# Substitutions in a nanobody against an ArsR-type helix-turn-helix protein

The nanobody covers a surface made of two helical patches, the strands and loops beside them, and part of the target's C-terminal tail. The target is an HTH arsR-type domain-containing protein from unclassified Chloroflexota. All structures and binding outcomes here are computed, not measured.

Target sequence: MNGYRWLAKRMKALGHPVRLEIVEVLATEGESCVCHLEARLGLRQANISQHLSRLREAGLVTDRREGLNVYYSLADEHVPSLLAEGRRGMPRGMAPARRRTKGACPCPRCAHEARKARVTPLRIASQDGMH

Starting nanobody: QVQLQESGGGLVQPGGSLTLSCAASGYDFDYYHTGWFRQAPGKENEGVAAISGNGGRITYADSVKGRFTISRDNAKDTVYLRMNSLKPEDTAIYYCASLFAGFSPGMKPKYWGQGTQVTVSS

Co-folded model of the target and the binder:
Amino acid sequence: MNGYRWLAKRMKALGHPVRLEIVEVLATEGESCVCHLEARLGLRQANISQHLSRLREAGLVTDRREGLNVYYSLADEHVPSLLAEGRRGMPRGMAPARRRTKGACPCPRCAHEARKARVTPLRIASQDGMH
Amino acid sequence: QVQLQESGGGLVQPGGSLTLSCAASGYDFDYYHTGWFRQAPGKENEGVAAISGNGGRITYADSVKGRFTISRDNAKDTVYLRMNSLKPEDTAIYYCASLFAGFSPGMKPKYWGQGTQVTVSS
């Protein structure tokens, strides 16, 4: 079934600790450049970029260019719920490791946010969401 | 059952203050951003403020910056909008919405509350 092939590709892409952490950062913090993800995860940019490529190939993240910077975001609105359901099954003695921030990302967005006492601008879509 | 319930609206004189609350249930609150939107009669719905799932990123519309403060308490699954120095043009129905932070550029509302009326009357 093409539906199971599609689903398996997405589940396989999520089946890696680093990719799960990337998805969690994108869900809870919003779109992010690679250097922001490097700072959050404490991994090299090449490693992060490899994982982002696999997530994009599976249709789980998308990117956009703004000037010289590339920003990644979740492409599937159901992914946060999927991750949350998976975490509910976690044994009580197994705490997920929280990665520490590794200094400031130098991109224009993160540098601006650091000056504003860690308040990060969010971009609200122009689409009107009246019920 | 997903539910967003606003409260705290009312009638207030110009220059007054109100605090709106948005209580969320039935979904993974921490994984979504939350925004406040408002609609005045005969006007388009506009974004007022938004806060990221972890609370680390906040934005305001220019018209409310310096007067309104958004915050969240993830232990209570609640978002707040503290509104100071209220003006007649702030009169609107205020809605909270759960926001999905994908689909560049920006955020897409996913779940909406029923709204709470704020009236600033001189």

Numbering is sequential along each chain, not by an antibody scheme. Every substitution is in the nanobody, whose binding loops are CDR1, CDR2 and CDR3. Each candidate is built from and compared with the template, the best design so far.

1. What follows from changing aspartate 28 to tyrosine in CDR1 and isoleucine 51 to leucine in CDR2? Predicted binding is reduced, and the template stays. Asp28 rests against target Ala84 and forms a salt bridge with target Arg88, while Ile51 makes no consistent contact. The candidate cannot be placed reliably. Losing the negative charge is a plausible cause, though the substitutions are not separated.

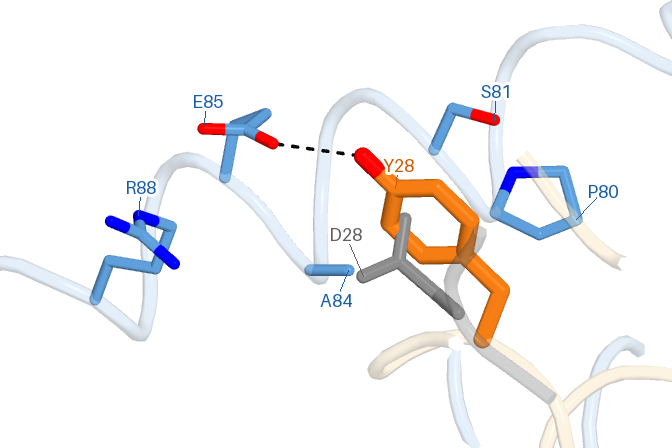
Aspartate 28 to tyrosine, with the old side chain gray, the new one orange, and target residues including Ala84 and Arg88 blue. Here and below, any dashes link polar atoms that lie close in one sampled model; the text goes by what most predictions agree on, which may be fewer bonds.

2. How does CDR3 respond to serine 104 to arginine with proline 105 to asparagine? Predicted binding is improved, and both enter the template. Before, Ser104 hydrogen-bonds to target Glu31 and touches target Arg64, while Pro105 lies against target Arg123. Afterward, Arg104 only grazes target Ser73, and Asn105 brushes the two target arginines. Nanobody Tyr31 gains packing with target Arg87, but polar links elsewhere disappear, so the contacts do not readily explain the gain.

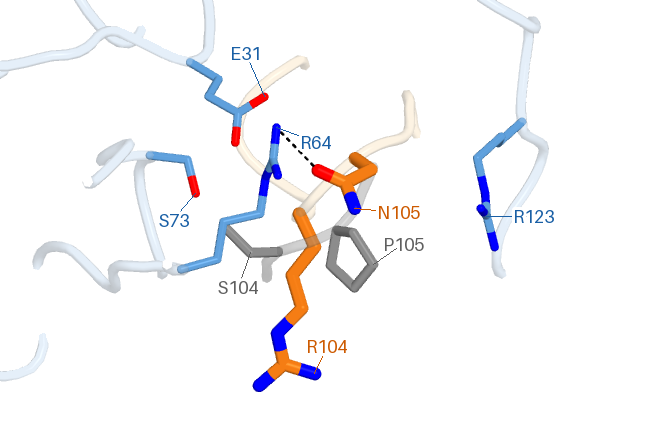
Serine 104 to arginine and proline 105 to asparagine, with target Glu31, Arg64, Ser73 and Arg123.

3. What about tyrosine 32 to glutamine in CDR1 with glycine 53 to glutamine in CDR2? This candidate scores far below the template. Tyr32 covers target Pro80 and hydrogen-bonds to target Ser81, while Gly53 bonds backbone to backbone with target Thr28. No dependable arrangement emerges for the candidate. Removing the ring may cost packing, or a side chain at 53 may crowd the close backbone approach.

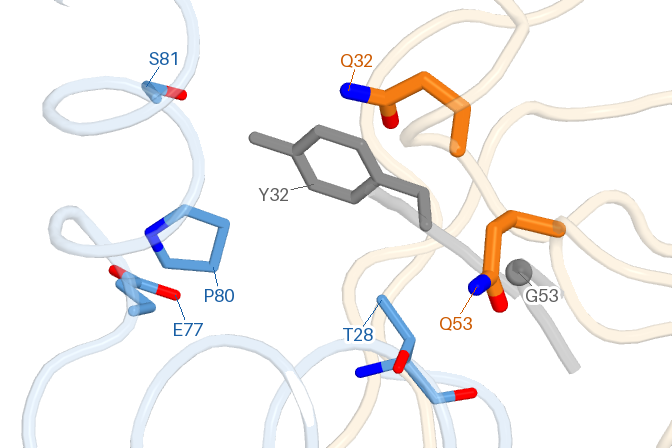
Tyrosine 32 to glutamine and glycine 53 to glutamine, with target Thr28, Pro80 and Ser81.

4. Does tyrosine 31 to phenylalanine in CDR1 make a difference? Predicted binding is reduced. Tyr31 sits among target Glu24, Thr28, Leu83, Ala84 and Arg87, hydrogen-bonding to the last. Phenylalanine lacks only the hydroxyl, yet the nanobody's placement becomes uncertain. This suggests that an aromatic ring here depends on a polar anchor.

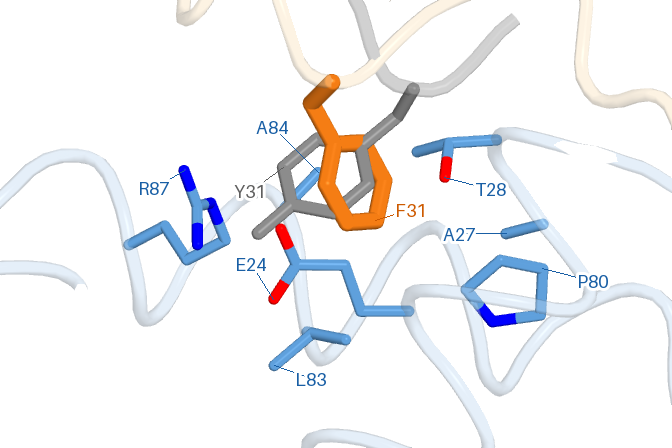
Tyrosine 31 to phenylalanine, with target Glu24, Leu83, Ala84 and Arg87.

5. Where does a candidate land with aspartate 30 to arginine in CDR1 and asparagine 54 to proline in CDR2? It scores far below the template. Asp30 only skims target Thr28, whereas Asn54 shares a backbone hydrogen bond with that threonine and touches target Glu29. The new contacts cannot be trusted. Proline lacks an amide hydrogen and may distort the loop, while arginine might be repelled by target Arg87.

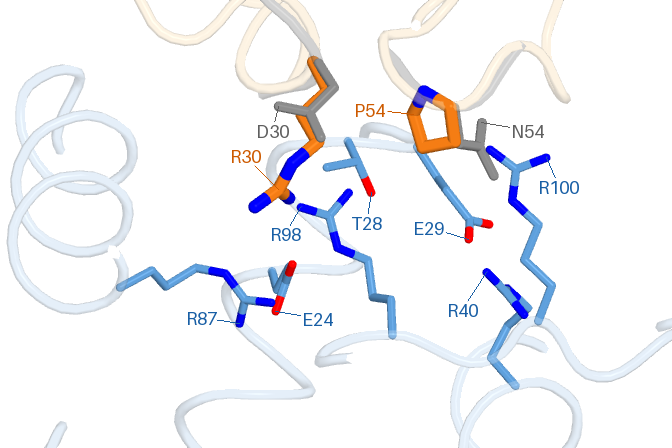
Aspartate 30 to arginine and asparagine 54 to proline, overlaid on the template's pose near target Thr28, Glu29 and Arg87.

6. What is the effect of isoleucine 58 to threonine in CDR2 with glycine 106 to threonine in CDR3? Predicted binding is greatly improved, and both are carried forward. Position 58 gives up a faint contact with target Arg118. Where Gly106 hardly reaches target Arg123, Thr106 lies along the target's Arg123, Ile124 and Ala125. The backbone of nanobody Arg104 also gains a hydrogen bond to target Glu31. A closer fit to the tail is a reasonable explanation, although neither substitution is tested alone.

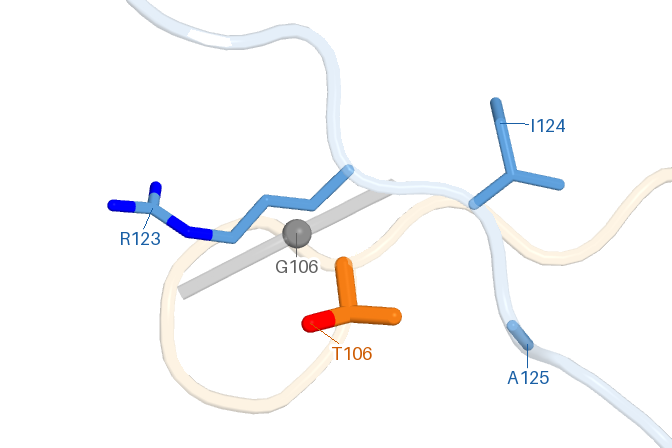
Glycine 106 to threonine, with target Arg123, Ile124 and Ala125.

7. How do aspartate 28 to proline in CDR1 and threonine 106 to leucine in CDR3 fare? The pair scores below the template. Pro28 touches target Ser81 and Ala84 but loses aspartate's salt bridge to target Arg88. Leu106 keeps only target Arg123 among threonine's partners. The missing charge, a poorer fit of the longer side chain, or both may be responsible.

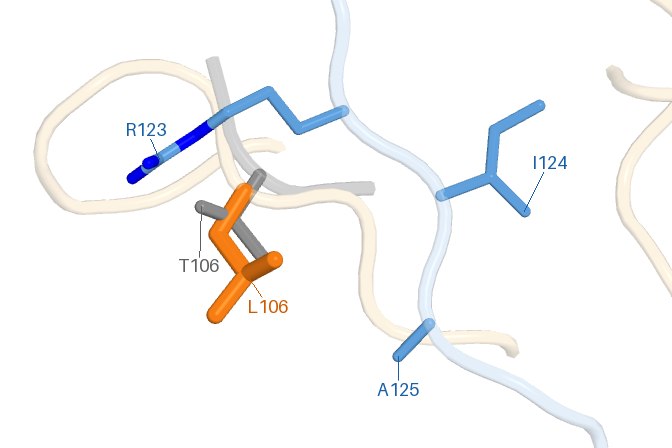
Threonine 106 to leucine, with target Arg123, Ile124 and Ala125.

8. What comes of asparagine 54 to serine in CDR2 with glycine 102 to asparagine in CDR3? Predicted binding is sharply reduced. Ser54 keeps the backbone bond to target Thr28, but its packing shifts from target Glu29 to that threonine. Asn102, like glycine, just brushes target Ser73 and Leu74. Elsewhere, nanobody Phe100 loses target Pro80, and contacts with target Val119 and Thr120 lapse. The local changes seem too modest to explain so large a drop.

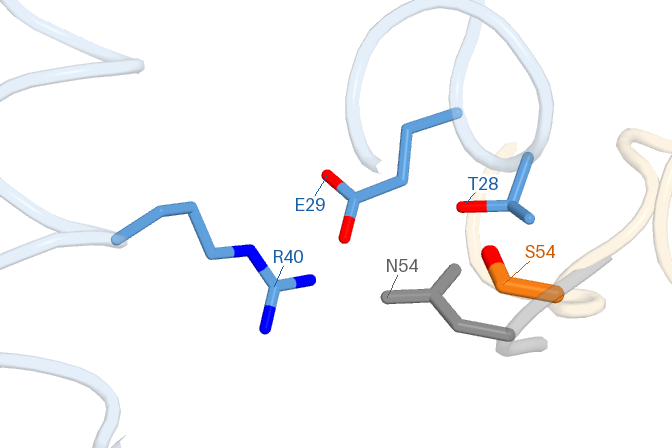
Asparagine 54 to serine, with target Thr28, Glu29 and Arg40.

9. What does tyrosine 31 to leucine do in CDR1? The candidate scores above the template and replaces it. Leucine gives up tyrosine's hydrogen bonds to target Glu24 and Arg87 but still nestles against target Leu83, Ala84 and Arg87. Nanobody Asp30 gains a salt bridge to that arginine. Since phenylalanine scores below tyrosine, removing the hydroxyl is not enough. The smaller, branched shape may suit this helix while letting the arginine pair with Asp30.

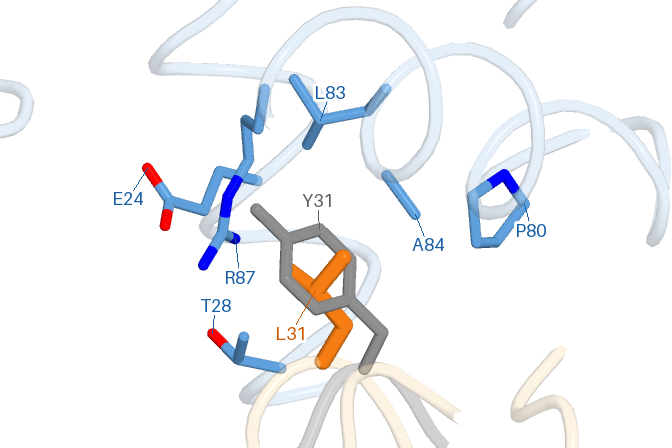
Tyrosine 31 to leucine, with target Glu24, Leu83, Ala84 and Arg87.

10. What if CDR1 takes leucine 31 to tyrosine together with histidine 33 to alanine? Predicted binding is greatly reduced. In the template, Leu31 meets target Leu83, Ala84 and Arg87, and His33 leans on target Glu29. The candidate finds no convincing placement. Tyrosine already scores below leucine here, and trimming away the histidine ring probably adds to the cost.

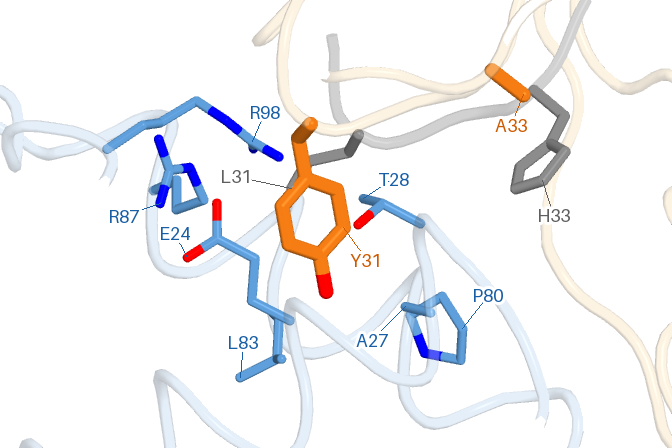
Leucine 31 to tyrosine and histidine 33 to alanine, with target Glu24, Thr28, Leu83 and Arg87.

11. How does CDR2 respond to glycine 53 to asparagine with asparagine 54 to serine? The result scores far below the template. Gly53 supplies a backbone hydrogen bond to target Thr28, and Asn54 rests on target Glu29, but their replacements cannot be located with confidence. Glycine allows backbone shapes that other residues resist, which this turn may need.

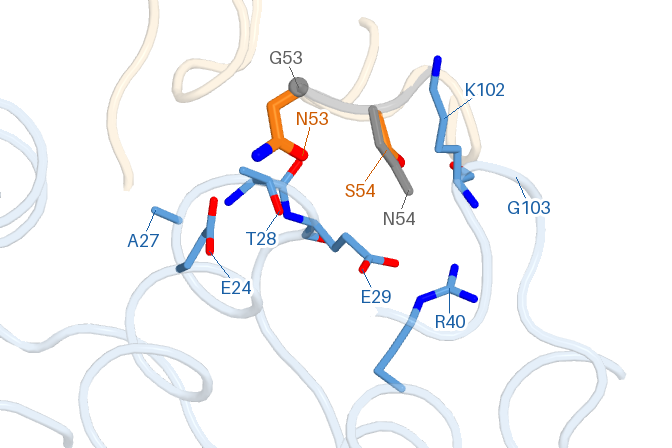
Glycine 53 to asparagine and asparagine 54 to serine, overlaid on the template's pose near target Thr28 and Glu29.

12. What happens with arginine 57 to tyrosine in CDR2 and phenylalanine 100 to leucine in CDR3? Predicted binding is much reduced. Arg57 hydrogen-bonds to the target backbone at Glu29 and Glu31, and Phe100 spans target Leu74, Asp76, Glu77 and Pro80. The modelled complex becomes unreliable. Tyrosine lacks the positive charge that suits this acidic stretch, and leucine offers less surface than the ring, so either could matter.

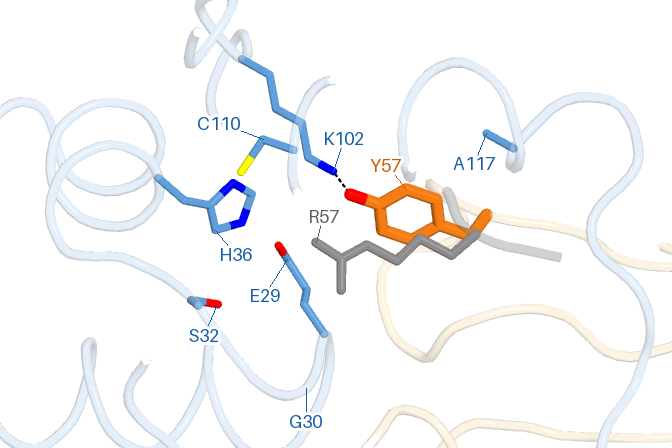
Arginine 57 to tyrosine, with target Glu29, Gly30, Ser32 and His36.

13. How do glycine 56 to tyrosine in CDR2 and glycine 102 to proline in CDR3 compare with the template? They score far below it. Position 56 goes from no lasting contact to packing against target Arg40. Position 102 exchanges light touches on target Glu31, Ser73 and Leu74 for a backbone hydrogen bond to that serine. Meanwhile, framework residues Lys65 and Tyr95 lose their links to target Arg118 and His131. The local gains may come at the price of loop strain or a shifted nanobody.

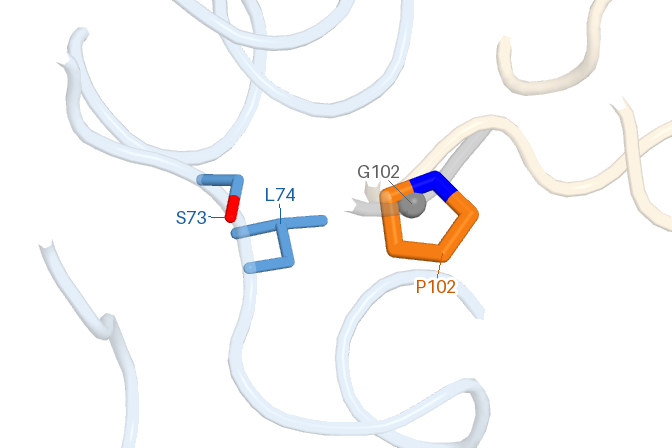
Glycine 102 to proline, with target Ser73 and Leu74.

14. What results from aspartate 28 to proline with histidine 33 to alanine, both in CDR1? Predicted binding is reduced. Pro28 stays against target Ala84 but lacks aspartate's salt bridges to target Arg87 and Arg88. Ala33 falls short of target Glu29, and nanobody Arg57 also stops packing against that glutamate. Losses at either patch could account for the decline.

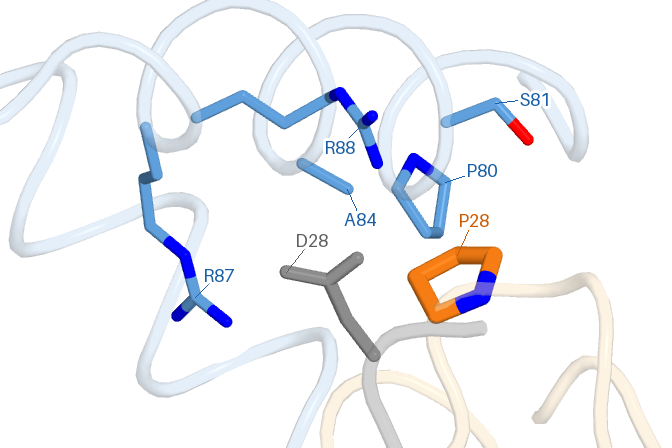
Aspartate 28 to proline, with target Ala84, Arg87 and Arg88.

15. What about aspartate 28 to serine in CDR1 with glycine 102 to asparagine in CDR3? This candidate scores far below the template. Ser28 loses the salt bridges to target Arg87 and Arg88 and scarcely reaches target Ala84. Asn102 loses glycine's faint contacts around target Ser73, and nanobody His33 and Arg57 no longer pack against target Glu29. Lost charge and an altered loop shape may both contribute.

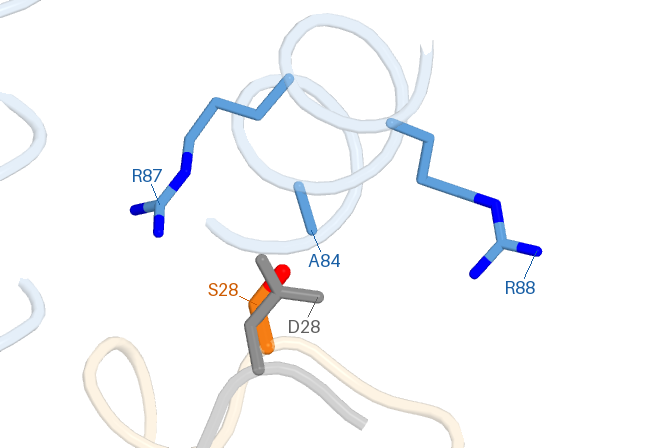
Aspartate 28 to serine, with target Ala84, Arg87 and Arg88.

The best design is candidate 9, which scores far above the start and has a confidently predicted interface. It carries tyrosine 31 to leucine, isoleucine 58 to threonine, serine 104 to arginine, proline 105 to asparagine and glycine 106 to threonine.

Final nanobody: QVQLQESGGGLVQPGGSLTLSCAASGYDFDLYHTGWFRQAPGKENEGVAAISGNGGRTTYADSVKGRFTISRDNAKDTVYLRMNSLKPEDTAIYYCASLFAGFRNTMKPKYWGQGTQVTVSS

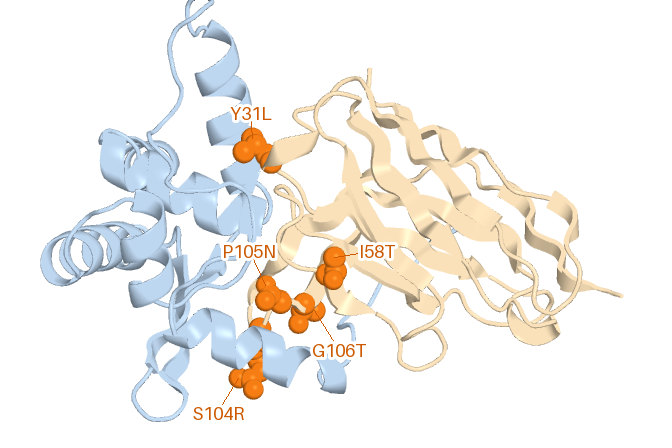
The final complex, with the target pale blue, the nanobody pale orange, and side chains that differ from the start as orange spheres.

Against the target helix running from Pro80 to Arg88, the predictions favor a CDR1 with acidic side chains at 28 and 30 for the arginines, a compact aliphatic leucine at 31, and tyrosine at 32. Around target Thr28 to Glu31, they favor keeping nanobody His33, Gly53, Asn54 and Arg57, which combine close packing with hydrogen bonds to the target backbone.

In CDR3, the predictions favor aromatic Phe100 over the target's Leu74 to Pro80 patch, Arg104 and Asn105 beside target Glu31, and a small, branched threonine at 106 against the tail. They disfavor phenylalanine at 31, as well as candidates that remove the charge at 28 or replace the nanobody's glycines at 53, 56 or 102. Only position 31 is varied alone, so the other preferences are inferred from paired substitutions and modelled contacts.